Mutating a minibinder against a DUF1496 domain-containing protein

The target is a DUF1496 domain-containing protein from Microvirga.

Target sequence: MRSLVLLLALAATPAAAQAERVTLQSLHVLCSTPATANYLNELRSNRSAWTAQVKSETAQKRCTILPAATNVWVESRSGALTCVKGDDLPNCGWTVLDAAG

Starting binder sequence: LEELKRERARLPGREVFRRNREALRRYAERYGLGLDFEAMRRLAGSPDDEEVSTYGDVLMDQFLDKVEAAEEAEA

Computed backbone of the complex, before any changes:
């Protein structure tokens, strides 16, 4: 306890990089760039256009789908977008995070 | 595995799930894909619409890719 506590007290706290873990409450579409994620978000009110874009972006491997109940952690944020990482993801994926947690 | 991928090329993902539920369950248990399996199961029981069909297709394709990658890692 005492040695580990002293080391943590001396370091700048990188807690923001590790601290935020979330459990997805719904299916999320994660994209490799924030521009793609933002474009999908702009389409969300047009169900057919959104669906066609999701199909296209996932087929081209620019986006992936994570199921509900997946545990992820936040690596970065940019405006309304959040880049989250999970165990099966080599890089974080950009999404509009809709999670309680 | 190649047989499931051939079926997916010809059938919607939800139909591949319905026809192959037990084989897919075994893969999910073996490779820790329980959340992916559960999502596909829920979609297979949902009313048809364009969004549900799209998610079913994408999730099945992702599932089979994950299984293939896991089997290659074992080889």
């Amino acid at each position: 306890m005492r040695s580990l506590v002293l080391l943590l007290a001396l370091a700048a706290t990188p807690a923001a990089a590790q601290a935020e873990r979330v459990t997805l409450q719904s299916l999320h579409v994660l994209c490799s760039t924030p521009a793609t994620a933002n474009y999908l978000n702009e389409l969300r009110s047009n169900r057919s256009a959104w669906t066609a874009q999701v199909k296209s972006e996932t087929a081209q491997k620019r986006c992936t789908i994570l199921p509900a109940a997946t545990n992820v952690w936040v690596e970065s944020r940019s405006g309304a977008l959040t880049c989250v990482k999970g165990d099966d993801l080599p890089n974080c994926g950009w999404t509009v995070l809709d999670a309680a947690g | 595995l190649e047989e499931l991928k051939r079926e997916r090329a010809r059938l919607p993902g939800r139909e591949v799930f319905r026809r192959n539920r037990e084989a897919l369950r075994r893969y999910a248990e073996r490779y820790g894909l329980g959340l992916d399996f559960e999502a596909m199961r829920r979609l297979a029981g949902s009313p048809d619409d364009e969004e549900v069909s799209t998610y079913g297709d994408v999730l099945m394709d992702q599932f089979l890719d994950k299984v293939e990658a896991a089997e290659e890692a074992e080889a």

All structures and effects on binding described here are computed predictions, and none has been measured.

1. What does K5R + D36R do to the starting binder, whose Lys5 has no steady target contact and whose Asp36 only grazes target Pro67? Predicted binding is essentially unchanged, so the starting design remains the parent. Binder Arg36 lies against target Pro67 and hydrogen-bonds to the backbone of target Ile65, while Arg5 finds no partner. Binder Lys66 gains a salt bridge to target Asp88, but binder Gln62 loses its own bond to that backbone and binder Leu35 leaves target Thr70. The gains and losses may simply cancel.

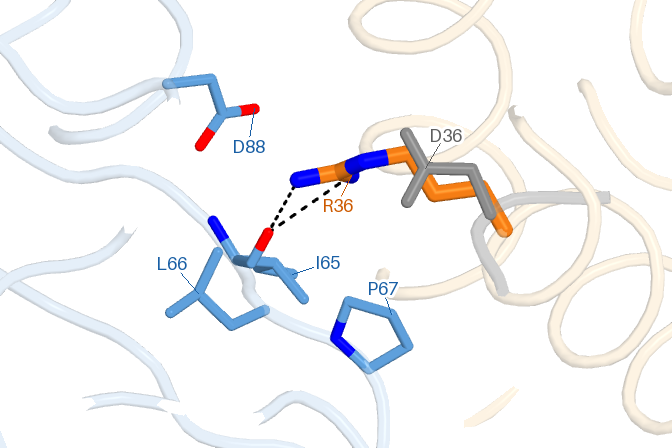
D36R is shown near target Ile65, Pro67 and Asp88, with the old side chain gray, the new one orange and the target's residues blue. Here and below, any dashes link polar atoms that lie close in one sampled model; a bond that most other predictions lack is treated as absent in the text.

2. Binder Leu35 rests on target Ala69 and Thr70, binder Glu51 meets target Arg47 and Trp50, binder Tyr55 covers target Leu27, Trp50 and Ile65, and binder Val58 touches target Thr58 and Ile65. How does L35P + E51D + Y55F + V58L fare? It comes out far behind in the prediction and is dropped. The variant cannot be placed reliably on the target, so its contacts are unknown and no single mutation can be blamed.

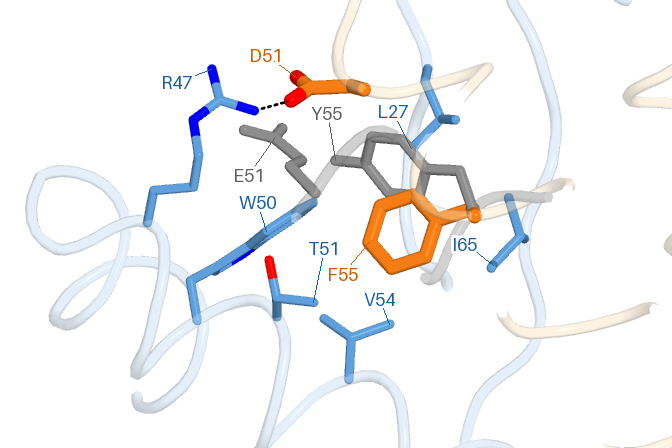
Y55F and E51D are shown with target Leu27, Arg47, Trp50 and Ile65.

3. What follows from D36Y + S46A, which replaces the binder's Asp36, at the edge of target Pro67, and its Ser46, a loop residue without a steady contact? The variant is predicted to bind better and becomes the parent. Binder Tyr36 now sits against target Pro67, while Ala46 stays out of contact. Aromatic rings pair well with the nonpolar ring of proline, which is a plausible reason for the gain, although S46A may contribute.

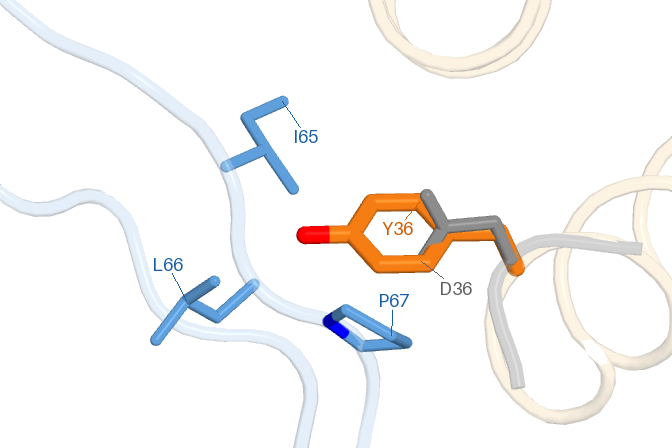
D36Y is shown beside target Ile65, Leu66 and Pro67.

4. In the new parent, Leu35 spans target Pro67, Ala69 and Thr70, and binder Tyr36 also leans on that proline. What is the effect of L35D + Y36E? The pair is computed to be highly unfavorable and is not kept. No dependable bound arrangement emerges. Adjacent carboxylates are probably costly to pull out of water onto a target loop segment that offers them no positive charge.

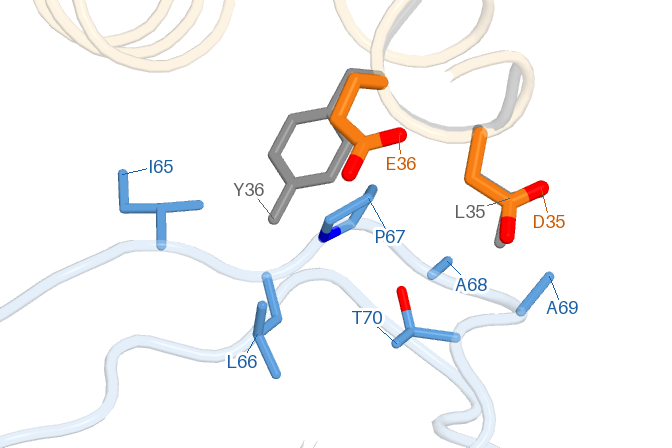
L35D + Y36E is laid onto the parent's pose, next to target Pro67, Ala69 and Thr70.

5. Binder Leu35 lies on the target's Pro67 loop, binder Glu50 on target Thr51, and binder Val58 on target Thr58 and Ile65, while binder Gln62 touches and hydrogen-bonds to target Thr64 and the Ile65 backbone. Where does L35I + E50N + V58Y + Q62Y leave the design? It is predicted to weaken binding greatly, and the parent stands. The modelled complex is too uncertain to give contacts. The tyrosines may crowd the surface around target Ile65 and forfeit the glutamine's hydrogen bonds, but the other mutations could matter too.

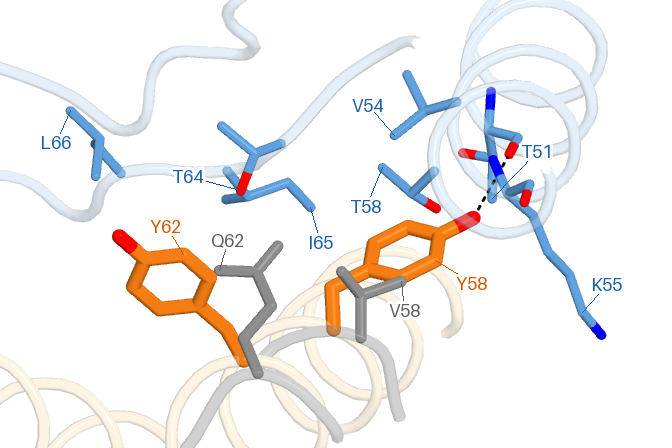
V58Y and Q62Y are shown with target Thr58, Thr64 and Ile65.

6. How does L35D + S53A compare, given that binder Leu35 touches target Pro67, Ala69 and Thr70 and binder Ser53 has no steady partner? The variant is predicted to bind far worse and is set aside. Binder Asp35 still reaches target Pro67 but loses Ala69 and Thr70. Since binder Ala53 makes no steady contact either, the likelier cause is the exchange of a nonpolar side chain for a short, charged one at position 35.

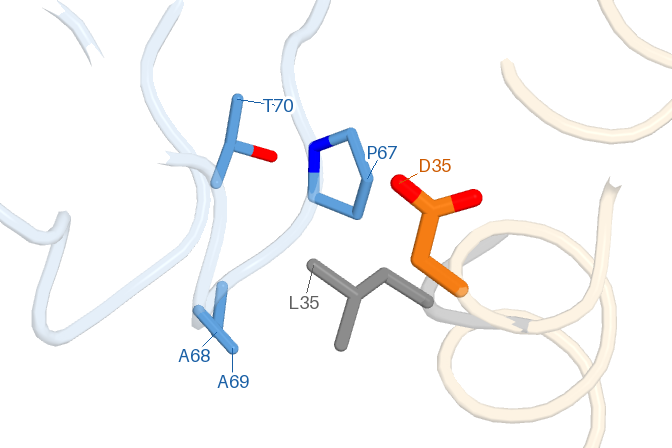
L35D is shown against target Pro67, Ala68, Ala69 and Thr70.

7. What happens with L35Q + V58Y, which replaces the binder's leucine on the target's Pro67 loop and the binder's valine on target Thr58 and Ile65? These mutations are predicted to destabilize the complex severely, so the parent is retained. The variant has no trustworthy placement. A polar amide may suit the loop poorly, and tyrosine may be too large for the valine's space, but the two effects cannot be separated.

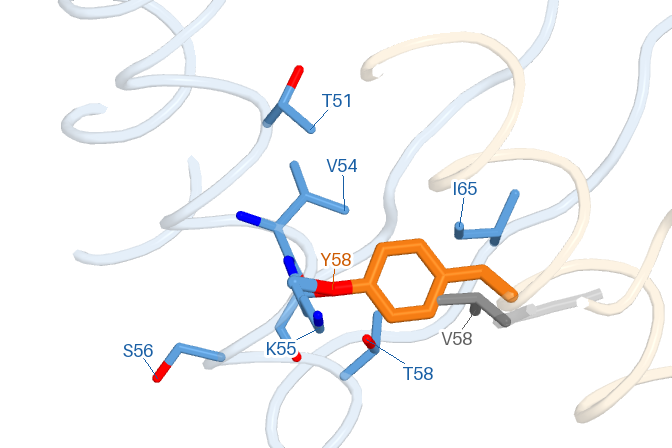
V58Y is shown among target Val54, Lys55, Thr58 and Ile65.

8. Binder Glu7, in the first helix, makes no steady target contact, whereas binder Leu35, in the third, meets target Pro67, Ala69 and Thr70. What comes of E7A + L35P? It comes out ahead in the prediction and is the new parent. Binder Pro35 keeps target Pro67 and Ala69 but no longer reaches Thr70, and binder Ala7 has no partner. The contacts alone do not explain the gain. Proline may steady the local backbone while keeping the surface nonpolar, or alanine may favor the first helix.

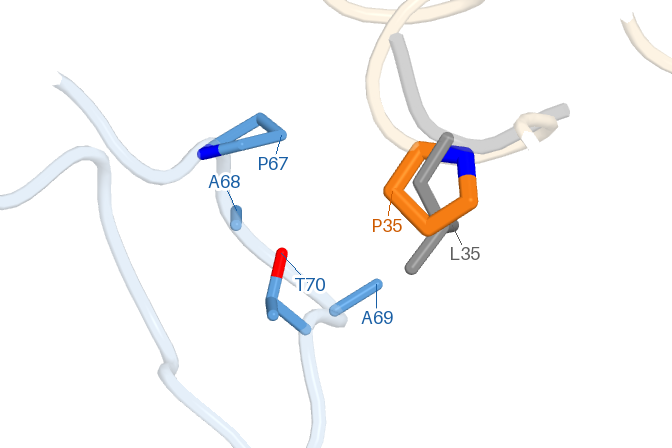
L35P is shown with target Pro67, Ala68, Ala69 and Thr70.

9. Neither Gly13 nor Ala23, both in the binder's second helix, steadily touches the target, so what does G13A + A23R do? The change is computed to be unfavorable and the parent stays. The new side chains also remain out of contact, while binder Glu50 loses its hold on target Thr51. An indirect shift in the helices is possible, but the cause is unclear.

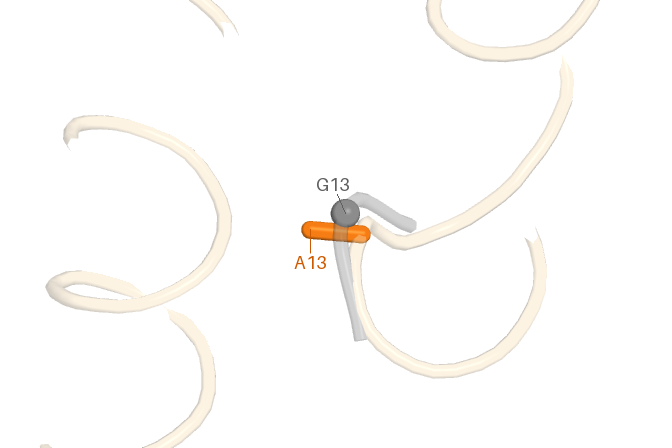
G13A is shown, with no target residue close enough to be drawn.

10. Binder Pro35 sits on target Pro67 and Ala69, and the binder's loop residue Asp49 forms a salt bridge with target Arg47. How does the complex respond to P35W + D49Y? Binding is predicted to weaken sharply, and the variant is discarded. Its position on the target is unresolved. Tyrosine cannot supply the charge for the salt bridge, and tryptophan may be too bulky for the proline's site; either could account for the result.

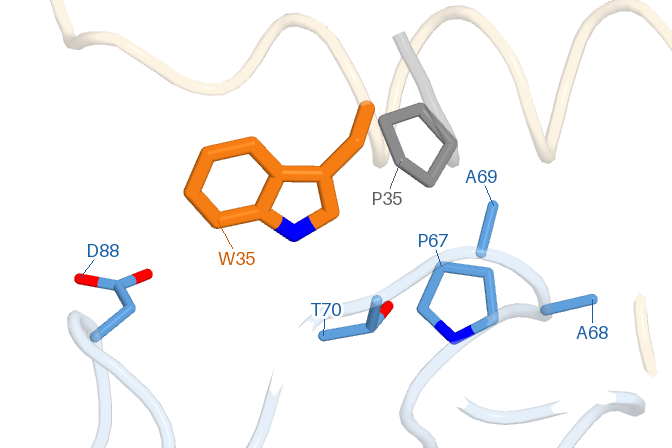
P35W is shown near target Pro67, Ala69, Thr70 and Asp88.

11. Binder Asp49 and Glu51 both pair with target Arg47, binder Glu50 touches target Thr51, and binder Leu59 rests on target Ile65. What results from D49A + E50G + E51D + L59F? The variant falls far behind the parent in the prediction and is not carried forward. Binder Phe59 spreads over target Leu27, Ile65, Leu66 and Pro67, binder Asp51 keeps the salt bridge, and binder Asp57 gains one with target Lys55. However, binder Ala49 and Gly50 make no steady contact, and binder Pro35 leaves target Ala69. Binder Tyr55 loses target Ile65 and trades its hydrogen bond to target Trp50 for simple packing. These losses, along with a flexible glycine in the helix, may outweigh the added contacts.

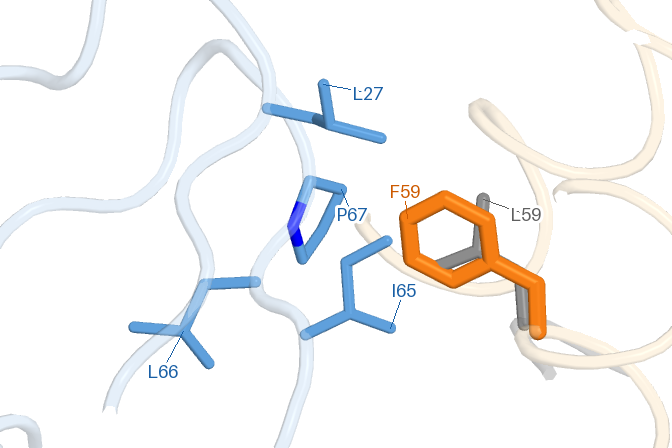
L59F is shown with target Leu27, Ile65, Leu66 and Pro67.

12. What does Y36M + E51Y bring, when binder Tyr36 lies on target Pro67 and binder Glu51 is paired with target Arg47? It is predicted to destabilize the complex greatly, leaving the parent in place. Binder Met36 still touches target Pro67, and binder Tyr51 lies against target Arg47 and Trp50 and hydrogen-bonds to the backbone of target Arg44. Binder Glu50 and Thr54 pick up target Arg47 and Val54, respectively. Yet the salt bridge from position 51 is gone, as are binder Tyr55's hydrogen bond to target Trp50 and binder Pro35's contact with target Ala69. The extra packing appears to be a poor substitute.

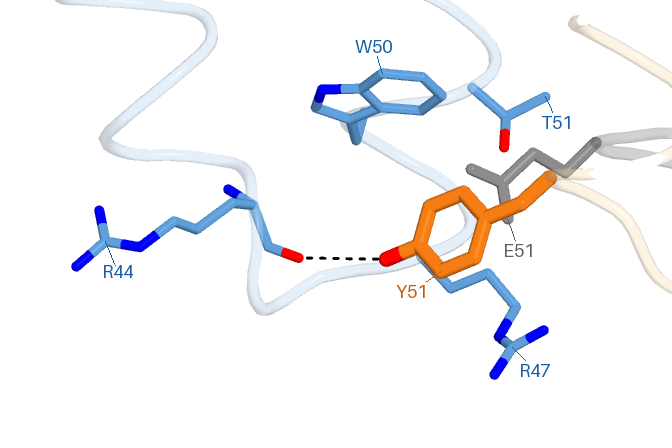
E51Y is shown with target Arg44, Arg47, Trp50 and Thr51.

13. Binder Glu51 and Lys66 form salt bridges with target Arg47 and Asp88, respectively. How does E51D + K66R fare? It is predicted to bind much worse and is rejected. Both bridges survive, and binder Asp51 also presses against target Arg47 and Thr51, hydrogen-bonding to the latter. Meanwhile, binder Pro35 loses target Ala69 and binder Glu50 loses target Thr51. The shorter acid or the larger base may shift how the binder sits, although the contacts do not fully explain so large an effect.

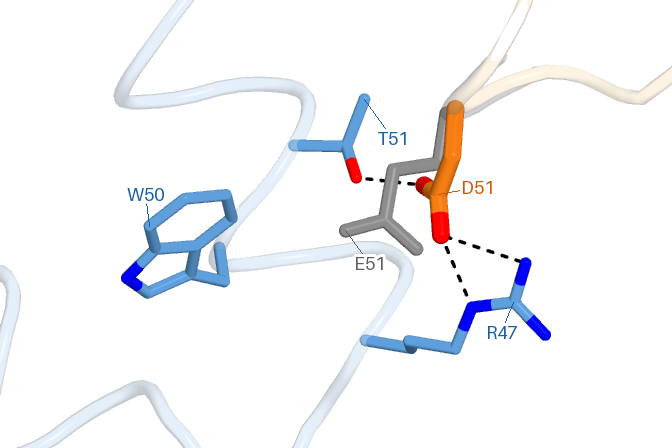
E51D is shown beside target Arg47, Trp50 and Thr51.

14. Along the binder's fourth helix, Thr54 touches target Thr51 and Lys55, Val58 touches target Thr58 and Ile65, Leu59 shares that isoleucine, and Lys66 pairs with target Asp88. What is the effect of T54P + V58Y + L59F + K66Y? The set is computed to be strongly unfavorable, and the parent is unchanged. No reliable complex is obtained. Proline within a helix tends to distort it, the aromatic rings may crowd the interface, and the lysine's charge is removed, so several causes are plausible.

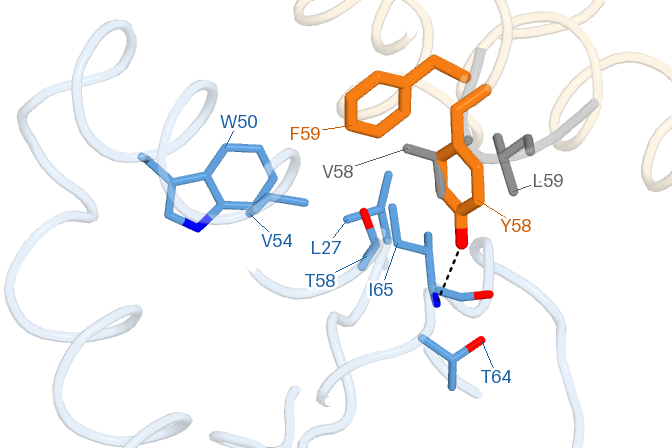
V58Y and L59F are shown with target Leu27, Trp50, Thr58 and Ile65.

15. The binder's Gly13 and Ala23 in the second helix, and its Val52 and Glu68 in the fourth, all lack steady target contacts. What does G13A + A23R + V52T + E68R do? It is predicted to strengthen binding, and the variant becomes the parent. None of the new residues steadily touches the target. Binder Tyr55 gains a hydrogen bond to target Arg47, while binder Gln62 loses its packing against target Ile65 and binder Asp65 loses its salt bridge with target Lys61. Because G13A + A23R alone comes out behind on the same parent, adding V52T + E68R makes the difference, perhaps by adjusting the fold or its charge distribution.

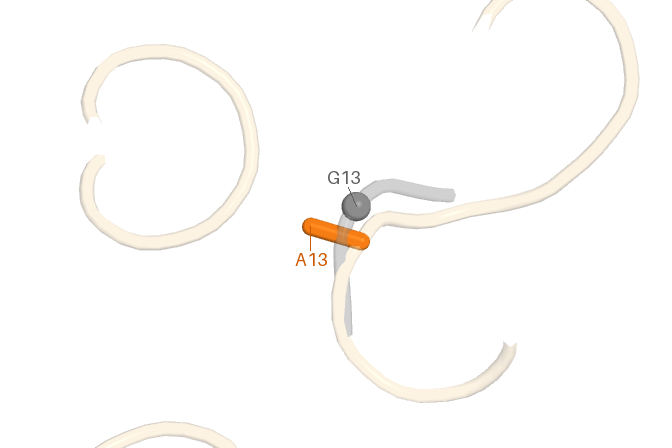
G13A is shown without target residues, as none lies near enough to be drawn.

16. Binder Pro35 meets target Pro67 and Ala69, binder Thr54 meets target Thr51 and Lys55, and binder Val58 meets target Thr58 and Ile65. Binder Tyr55 lies on target Leu27 and Ile65 and hydrogen-bonds to target Arg47 and Trp50. How does P35E + T54E + Y55I + V58H compare? The prediction puts it far behind, and it is dropped. Its docking is too uncertain to read. Charged or polar groups at packing positions probably contribute, as may the loss of the tyrosine's ring and hydroxyl.

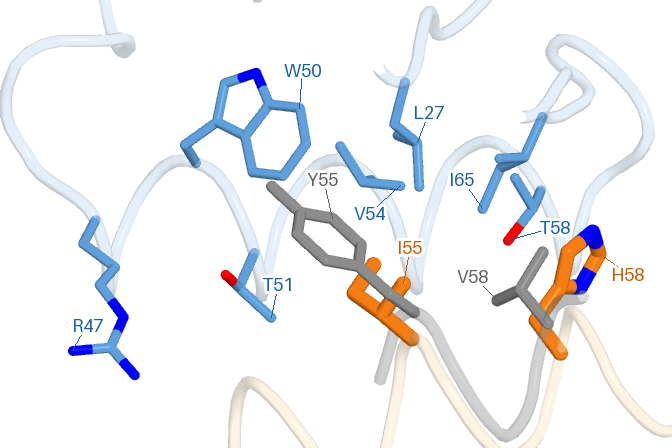
Y55I and V58H are shown with target Leu27, Arg47, Trp50, Thr58 and Ile65.

17. What follows from P35L + T54V, with binder Pro35 on target Pro67 and Ala69 and binder Thr54 on target Thr51 and Lys55? The variant is about level with the parent in the prediction, so the parent is kept. Binder Leu35 retains the proline's contacts and adds target Thr70, and binder Val54 touches the same residues as the threonine. This suggests that shape matters more than the hydroxyl at position 54, although opposing effects of the two mutations could be cancelling.

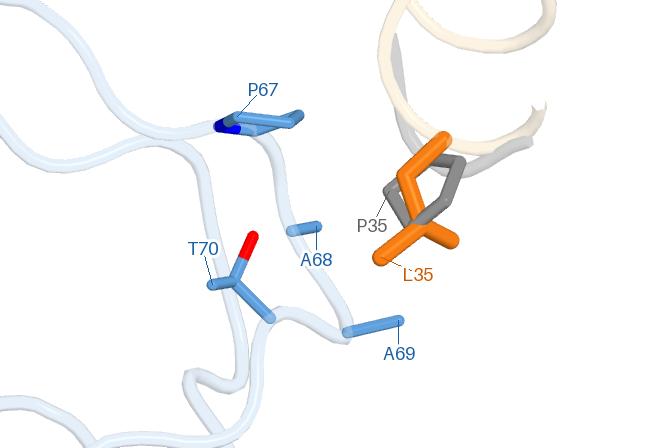
P35L is shown against target Pro67, Ala68, Ala69 and Thr70.

The best design overall is variant 15, which carries E7A + G13A + A23R + L35P + D36Y + S46A + V52T + E68R. It is predicted to bind far better than the starting design, and its interface is modelled with confidence.

Final binder sequence: LEELKRARARLPAREVFRRNRERLRRYAERYGLGPYFEAMRRLAGAPDDEETSTYGDVLMDQFLDKVRAAEEAEA

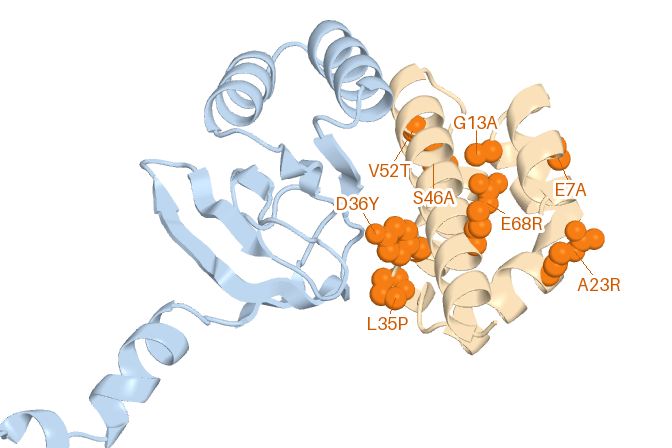
The whole final complex is shown with the target pale blue, the binder pale orange and the side chains that differ from the start as orange spheres.

Against this target, the predictions favor keeping the central contacts of the binder's fourth helix. Binder Tyr55, Val58 and Leu59 gather around target Ile65, with the tyrosine also covering target Leu27 and hydrogen-bonding to target Arg47 and Trp50. Binder position 54 suits a small branched residue, threonine or apparently valine. Polar links flank this core: binder Glu51 pairs with target Arg47, binder Gln62 hydrogen-bonds to target Thr64 and the Ile65 backbone, and binder Lys66 pairs with target Asp88. On the target's Pro67 loop, the favored binder residues are proline or leucine at 35 and tyrosine at 36.

The predictions disfavor variants with an acid, glutamine or tryptophan at binder position 35, aspartate or tyrosine at 51, proline at 54, a residue larger than valine at 58, or phenylalanine at 59, though each of these appears only alongside other mutations. Extra contacts or conserved charges do not ensure better predicted binding. The favored designs leave the core side chains in place, cover the target's loop with nonpolar surface, and make their other changes away from the interface.